# Recognition of the glycine cleavage system H protein by a helical minibinder

The target was a bacterial glycine cleavage system H protein, the lipoyl-bearing carrier that shuttles intermediates between the enzymes of glycine breakdown.

Target sequence: MSTLKFTKDHEWLKIEGNDTAVLGITDYAQNALGDLVYVELPSIGKSVKKGEHFAVVESVKTAAEVYTPVTGEVVAVNDDLSTDPELIKKSLEEGWIAKIKMTNADEMAGLMDQAAYDAFVKTL

Starting minibinder, 75 residues: SLNLEVDRMEREMERLLEEQEGGSKQLEFLLRIFRRIRKRMENANEEKARKYFKILEKVFIYFIEEVEELRRRRQ

In silico complex, binder last:
């Protein structure tokens, strides 16, 4: 059973298997960006540290860095985003950006659940 | 061909940006994105190249709309 977690930077995280984090951006971030035209994906095998950006999403208006809330290694990327950046807006099924095999599961403890994230968005 | 159409779009964007007194950071941003996507298209198979071309057309349209907005503000 997968549980969604969220960041203050408007990323969502879903656990796949025991130790793999699937990452994307929330509807709030998608709406703020507008029409998406370019996604810079990480390389498979790249090591990332909590708080680093691992991808860049660009719209016709601006570019936004996408940050990882967890430390680990990139084990998969959604290559369809290269030719179809708007897939990001299809959320969990087709809109994931990268999968990170976590090396420190304790980092999950600081993330918001859905209710906390919804409350956070209301303060914006 | 798609390459010829993309080349025409890029040259027109360069010309229009150069015409803007004081420049435009938004136009420069759109041209940079256009060039990065063009590079992906040039390295892609035919099916993917057509998808990139659709994105390039969208960026070009936004670029032209921004040029028109700048012209209205300067008149």
């Amino acid at each position: 059973m997968s549980t969604l977690k969220f960041t203050k930077d408007h990323e969502w995280l879903k656990i796949e298997g025991n130790d793999t984090a699937v990452l994307g951006i929330t509807d709030y971030a998608q709406n703020a960006l507008g029409d998406l035209v370019y996604v810079e994906l990480p390389s498979i095998g790249k090591s990332v540290k909590k708080g680093e950006h691992f991808a860049v999403v660009e719209s016709v208006k601006t570019a936004a860095e996408v940050y990882t809330p967890v430390t680990g290694e990139v084990v998969a990327v959604n290559d369809d985003l290269s030719t179809d950046p708007e897939l990001i807006k299809k959320s969990l099924e087709e809109g994931w950006i990268a999968k990170i095999k976590m090396t420190n599961a304790d980092e999950m403890a600081g993330l918001m659940d859905q209710a906390a994230y919804d409350a956070f968005v209301k303060t914006l | 061909s798609l390459n010829l159409e993309v080349d025409r779009m890029e040259r027109e964007m360069e010309r229009l940006l150069e015409e803007q007194e004081g420049g435009s950071k938004q136009l420069e941003f759109l041209l940079r994105i256009f060039r990065r996507i063009r590079k992906r298209m040039e390295n892609a198979n035919e099916e993917k190249a057509r998808k990139y071309f659709k994105i390039l057309e969208k960026v070009f349209i936004y670029f032209i709309e921004e040029v028109e907005e700048l012209r209205r503000r300067r008149q």

The site on the target centred on the strand residues Val37 and Tyr38. Around them lay the acidic Asp35 and Glu58, a loop from Val60 to Thr62, and a largely helical patch from Ser82 to Pro85. The binder met this surface with its second and third helices.

Each candidate was made by substitution in the best design so far, called the template. All structures and changes in binding described here were predicted by computation, and none was measured.

## 1. Arginine 36 to tryptophan, arginine 40 to histidine, isoleucine 55 to aspartate

In the starting binder, both arginines lay against the target's Tyr38. Arg36 also paired with target Glu58, while Arg40 hydrogen-bonded to Tyr38 and the Val39 backbone. Ile55 covered the target's Val37 and Pro85. Predicted affinity fell steeply, and no reliable binding arrangement emerged. Lost polar bonds and a carboxylate facing nonpolar surface could both have contributed, but their effects were inseparable.

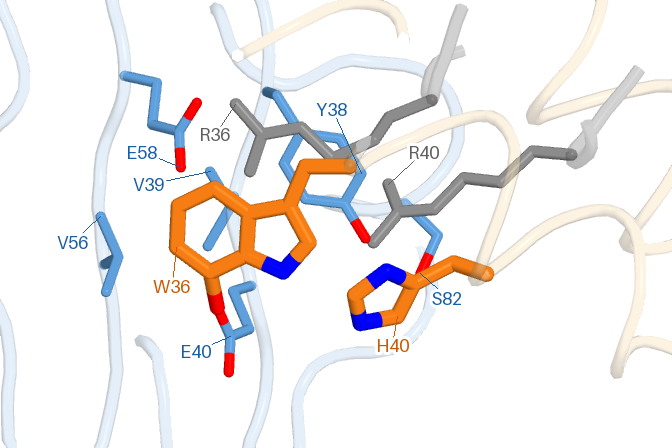
Arginine 36 to tryptophan and arginine 40 to histidine near target Tyr38, Val39 and Glu58, with old side chains gray, new ones orange and target residues blue. Each close-up shows one of several predicted models, with close polar atoms joined by dashes; the text goes by what most predictions agree on, which may be fewer bonds.

## 2. Glutamate 10 to leucine

Glu10, on the binder's first helix, had no lasting contact with the target. The substitution was predicted to be advantageous, and this candidate became the template. Leucine likewise stayed out of the interface, although a salt bridge appeared elsewhere, between binder Lys51 and target Asp84. An effect on the binder's own fold was possible, but no direct contact explained the gain.

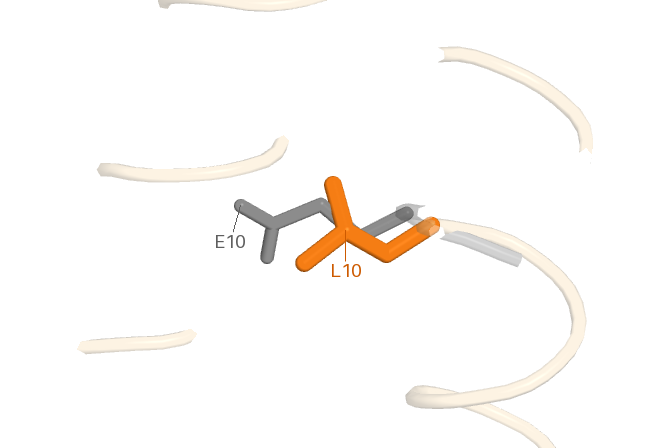
Glutamate 10 to leucine, with no target residue near enough to be drawn.

## 3. Tyrosine 52 to phenylalanine

Tyr52, on the binder's third helix, rested against the target's Ser82 and Thr83. The candidate was predicted to bind far more weakly. Phenylalanine touched the same residues, so the contacts left the apparent importance of the hydroxyl group unexplained.

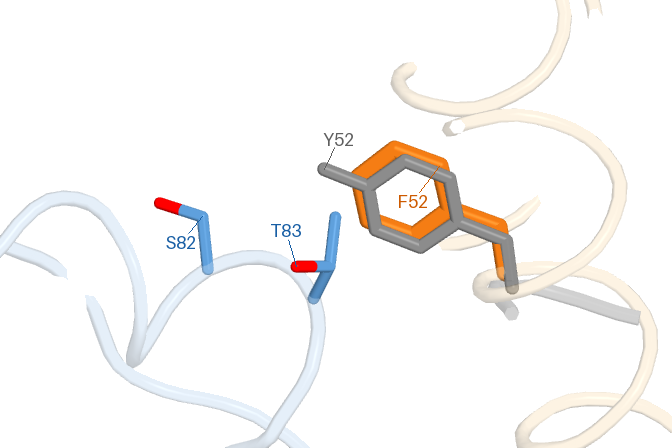
Tyrosine 52 to phenylalanine beside target Ser82 and Thr83.

## 4. Phenylalanine 29 to leucine

From the binder's second helix, Phe29 lay across the target loop at Val60, Lys61 and Thr62. Leucine was predicted to destabilize the complex severely. It only grazed the loop and target Glu58, and binder Lys51 lost its bridge to target Asp84. A branched aliphatic group probably fitted this surface less well than the flat ring, and it had no hydrogen bonds to offer in exchange.

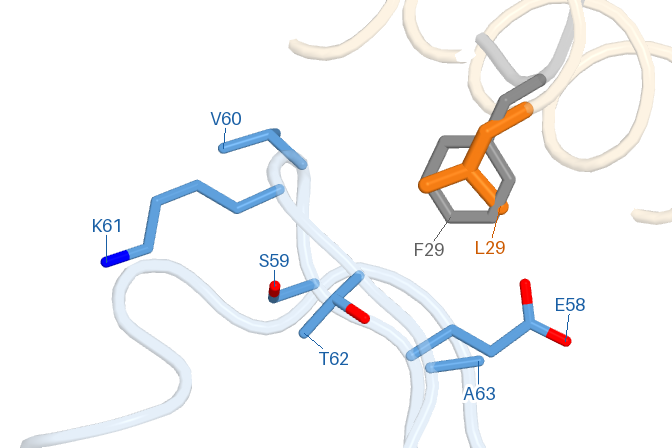
Phenylalanine 29 to leucine near target residues Glu58 to Ala63.

## 5. Glutamine 26 to histidine, isoleucine 33 to threonine, glutamate 65 to methionine

On the binder's second helix, Gln26 hydrogen-bonded to the backbone of target Val60, and Ile33 touched target Val37. Glu65, on the third, had no regular target partner. Together the substitutions were predicted to be tolerated, with no clear gain, and the template was retained.

His26 kept the backbone bond, Thr33 hydrogen-bonded to target Glu58, and binder Phe29 also reached that glutamate. The new polar contact may have offset the lost nonpolar one.

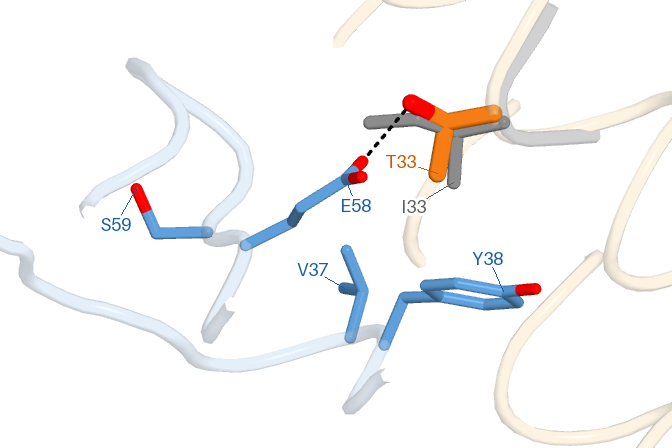
Isoleucine 33 to threonine near target Val37 and Glu58.

## 6. Leucine 27 to alanine, arginine 36 to lysine, tyrosine 62 to glutamate

Binder Leu27, on the second helix, made no persistent target contact, whereas Arg36 engaged the target's Tyr38 and Glu58. Tyr62, on the third helix, hydrogen-bonded to target Asp35 and leaned on Val60. Predicted affinity increased, and all three substitutions joined Leu10 in the template.

Lys36 preserved the arginine's contacts. Glu62 still touched target Val60 but brought a negative charge close to Asp35. Meanwhile, binder Lys58 formed a salt bridge with that aspartate, perhaps compensating for the repulsion, and binder Ile33 gained contact with target Glu58. This candidate alone could not show which substitution helped.

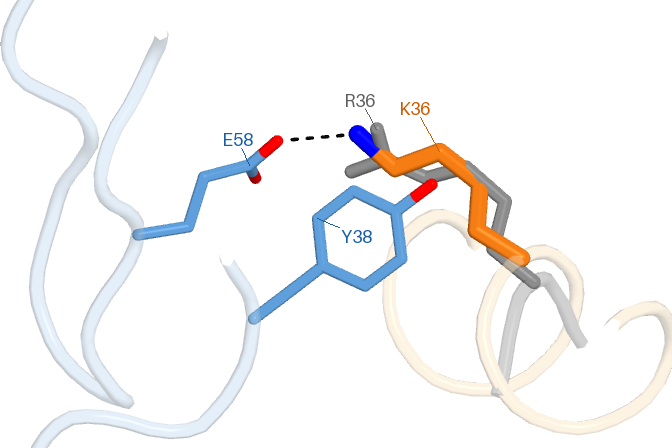
Arginine 36 to lysine beside target Tyr38 and Glu58.

## 7. Phenylalanine 29 to arginine

In the new template, binder Phe29 covered the target's Lys61, Thr62 and Ala63. Predicted affinity was essentially unchanged, and phenylalanine stayed.

Arg29 paired with target Glu58, lay against Thr62 and hydrogen-bonded to the backbone from Ser59 to Thr62. Binder Lys36 switched from target Glu58 to Glu40, binder Arg40 reached target Ser82, and binder Glu62 no longer sat close to target Asp35. This polar network seemed to be worth about as much as the aromatic packing, possibly because charged groups must shed water to bind.

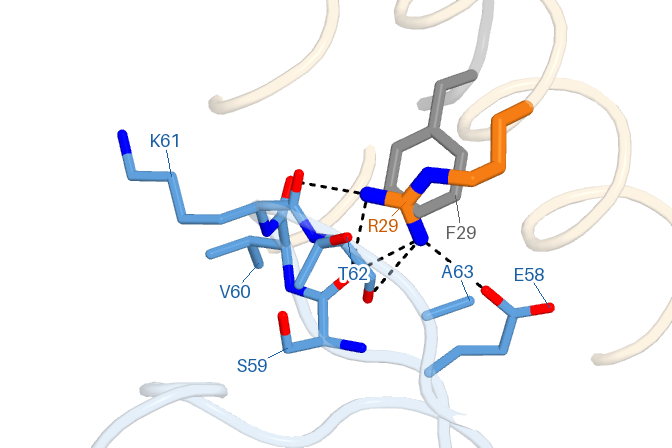
Phenylalanine 29 to arginine alongside target residues Glu58 to Ala63.

## 8. Arginine 40 to leucine

Arg40, on the binder's second helix, lay against target Tyr38 and hydrogen-bonded to both that residue and the Val39 backbone. The substitution was predicted to be highly damaging. Leucine still touched Tyr38 but could make neither bond, and binder Ile37 lost contact with the tyrosine. Nonpolar contact alone appeared insufficient here.

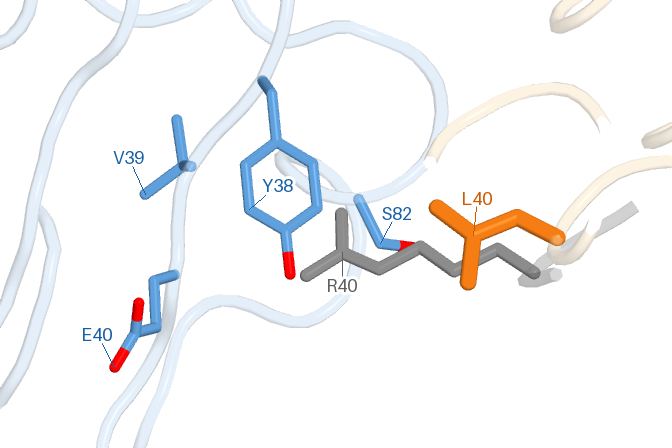
Arginine 40 to leucine near target Tyr38 and Val39.

## 9. Isoleucine 37 to arginine

Ile37, also on the binder's second helix, sat against target Tyr38. With arginine, predicted affinity decreased sharply, and the binder could not be placed with confidence. The long, charged side chain may have been hard to accommodate in space suited to a compact hydrophobic one.

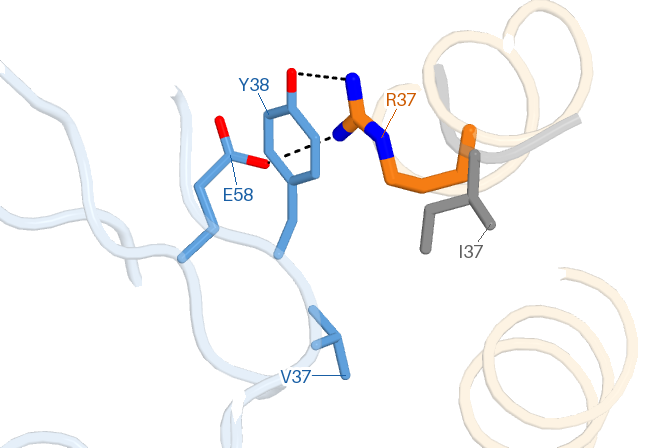
Isoleucine 37 to arginine near target Val37, Tyr38 and Glu58.

## 10. Lysine 36 to asparagine, arginine 40 to leucine, tyrosine 52 to aspartate

Binder Lys36 and Arg40 shared the target's Tyr38 and bonded to its Glu58 and Val39, respectively, while Tyr52 met its Ser82 and Thr83. This candidate was predicted to bind much more weakly, and its position on the target was uncertain. Leu40 had already caused a large predicted loss on its own, so the cost of the other substitutions could not be judged.

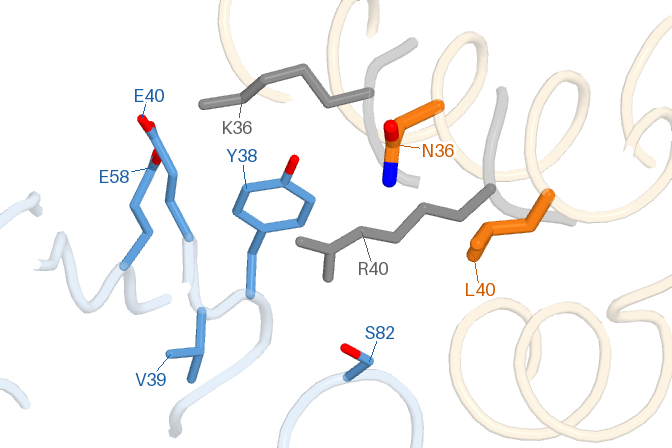
Arginine 40 to leucine and lysine 36 to asparagine, overlaid on the earlier design's pose, near target Tyr38, Val39 and Glu58.

## 11. Arginine 40 to tyrosine

The template's Arg40 combined contact with target Tyr38 and hydrogen bonds to Tyr38 and the Val39 backbone. Tyrosine was predicted to destabilize the complex greatly. It retained both kinds of interaction with Tyr38 but missed the backbone. Binder Lys51 and Lys58 also lost their bridges to target Asp84 and Asp35. Engaging Tyr38 was apparently only part of the arginine's role.

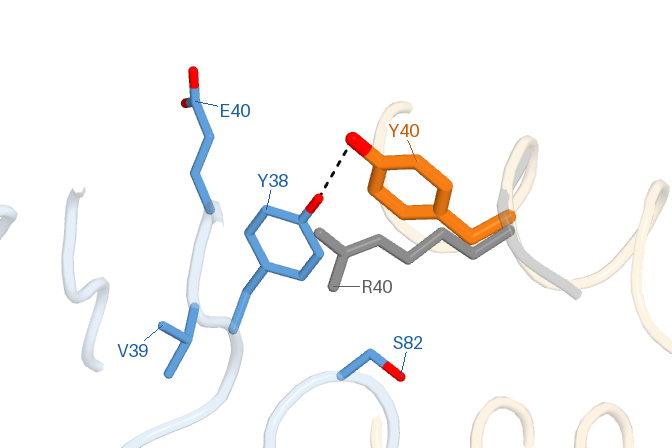
Arginine 40 to tyrosine beside target Tyr38 and Val39.

## 12. Lysine 36 to arginine

Binder Lys36 rested on target Tyr38 and paired with Glu58. When the original arginine was restored, predicted affinity fell. This reversal suggested that lysine had contributed to the gain in candidate 6. Arginine made the same contacts, however, so the reason for the preference remained unclear.

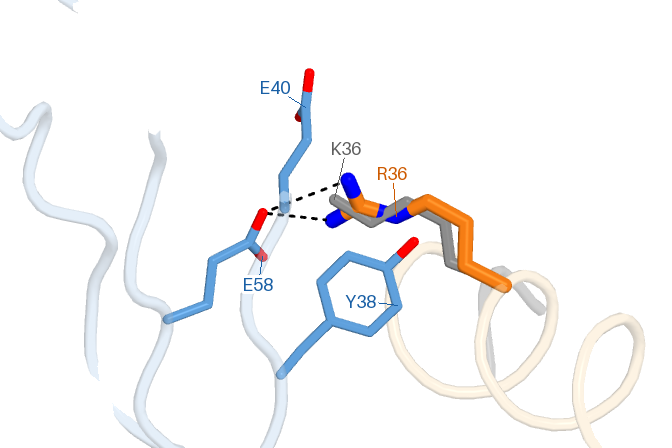
Lysine 36 to arginine near target Tyr38, Glu40 and Glu58.

## 13. Leucine 30 to phenylalanine, lysine 58 to asparagine, valine 59 to methionine

Leu30, on the binder's second helix, touched target Val60. On the third, Lys58 also touched Val60 and paired with target Asp35, while Val59 met target Val37. The combination was predicted to be severely damaging and gave no dependable model of the complex. Crowding over the target's valines and removal of the salt bridge were both plausible causes.

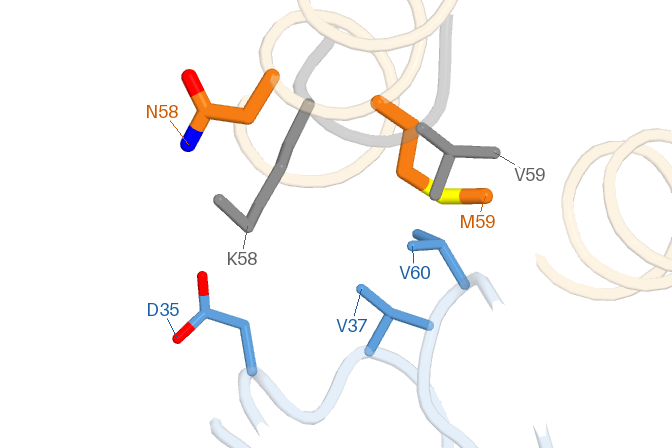
Lysine 58 to asparagine and valine 59 to methionine near target Asp35, Val37 and Val60.

## 14. Arginine 40 to lysine

Binder Arg40 lay along target Tyr38, hydrogen-bonding to it and to the backbone of Val39. Predicted affinity fell markedly with lysine. The positive charge and contact with Tyr38 survived, but the hydrogen bonds did not. The position therefore seemed to depend on arginine's planar guanidinium group, which reaches farther and spreads its donors more widely than lysine's amine.

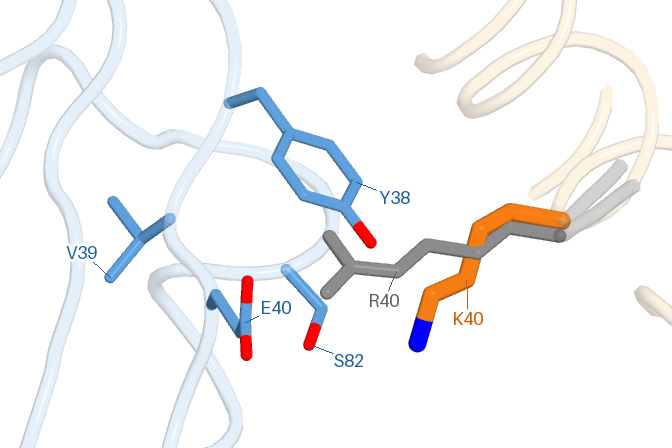
Arginine 40 to lysine near target Tyr38, Val39 and Glu40.

## 15. Phenylalanine 29 to valine

The ring of binder Phe29 contacted the target's Lys61, Thr62 and Ala63. The candidate was predicted to bind more weakly. Valine, probably too short to reach the loop, made no sustained target contact. A new salt bridge between binder Arg32 and target Glu58 may have limited the loss.

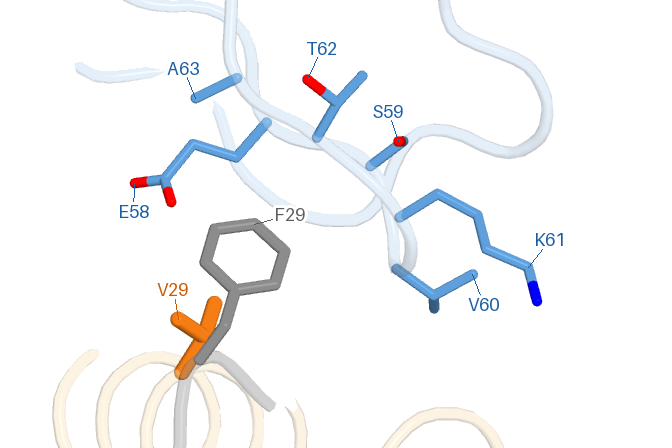
Phenylalanine 29 to valine with target residues Glu58 to Ala63.

## 16. Phenylalanine 29 to histidine

The template's Phe29 spanned target Lys61 to Ala63. Histidine was predicted to be tolerated, without a clear advantage, and was not carried forward. It touched target Thr62 and hydrogen-bonded to the Ser59 backbone. Like phenylalanine and arginine, histidine ends in a flat group, which may explain why these three fared better than leucine or valine.

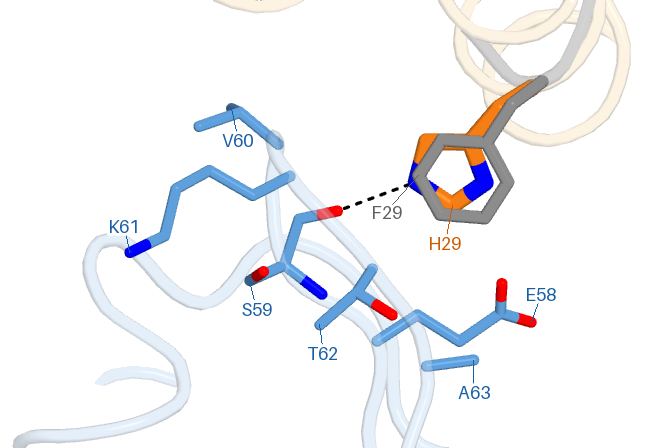
Phenylalanine 29 to histidine near target Ser59 and Thr62.

## 17. Glutamine 26 to tryptophan, leucine 30 to tryptophan, isoleucine 55 to valine

Binder Gln26 bonded to the backbone of target Val60, Leu30 leaned on the same valine, and Ile55 covered target Val37 and Pro85. Predicted affinity decreased greatly, and no convincing binding geometry was found. Two bulky indoles may have crowded the loop, and the shorter valine may have loosened the packing, but no substitution could be singled out.

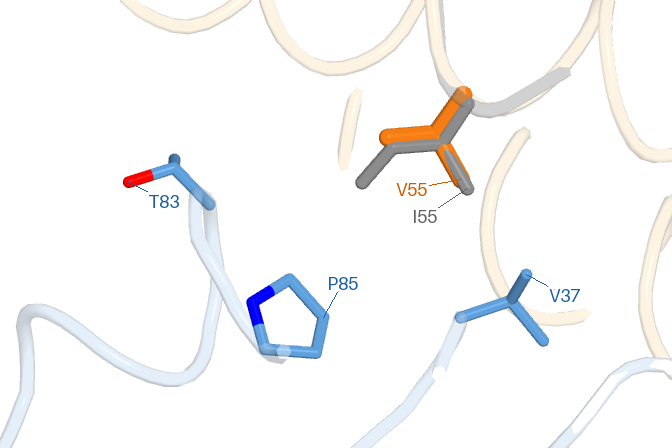
Isoleucine 55 to valine, overlaid on the earlier design's pose, near target Val37, Thr83 and Pro85.

## 18. Arginine 40 to phenylalanine

Binder Arg40 rested on target Tyr38 and linked it to the Val39 backbone through hydrogen bonds. Phenylalanine was predicted to destabilize the complex strongly. It touched Tyr38 without forming either bond. The binder's Ile37 and Tyr52 lost contact with target Tyr38 and Ser82, respectively, and its Lys58 lost the bridge to target Asp35. Every single substitution tried at position 40 had forfeited the Val39 bond, suggesting that it was an important anchor.

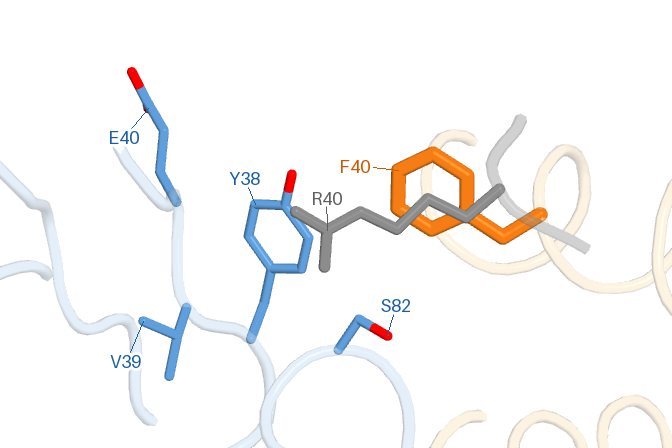
Arginine 40 to phenylalanine near target Tyr38, Val39 and Ser82.

## The resulting design

The best design was candidate 6, with the sequence: SLNLEVDRMLREMERLLEEQEGGSKQAEFLLRIFRKIRKRMENANEEKARKYFKILEKVFIEFIEEVEELRRRRQ

It carried glutamate 10 to leucine, leucine 27 to alanine, arginine 36 to lysine and tyrosine 62 to glutamate. It was predicted to bind far more tightly than the starting design, and its interface was modelled with confidence.

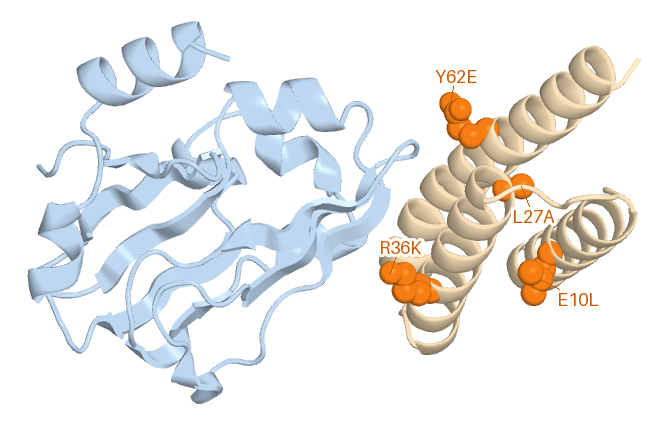
The whole final complex, with the target pale blue, the binder pale orange and side chains that differ from the start as orange spheres.

## What the target asked of a binder

The predictions favored arginine at binder position 40, engaging both Tyr38 and the Val39 backbone of the target. Charge, aromaticity or hydrophobicity alone did not replace it. They also favored lysine over arginine at binder position 36, beside target Tyr38 and Glu58, and tyrosine over phenylalanine at 52, against target Ser82 and Thr83. Binder position 29 accepted flat-ended side chains that reached the target loop, with phenylalanine, histidine and arginine faring similarly.

The best model kept aliphatic residues at binder positions 30, 33, 37, 55 and 59, over the target's Val37, Tyr38, Val60 and Pro85, although threonine at 33 was tolerated in combination. Around them, binder Gln26 bonded to the loop backbone, and Lys51 and Lys58 paired with target Asp84 and Asp35. Away from the interface, leucine was favored over glutamate at binder position 10.

The predictions argued against branched aliphatic residues at binder position 29 and arginine at 37. Less certainly, since these came only in combinations, they also discouraged bulky aromatics at 26 and 30 and acidic residues at 52 and 55.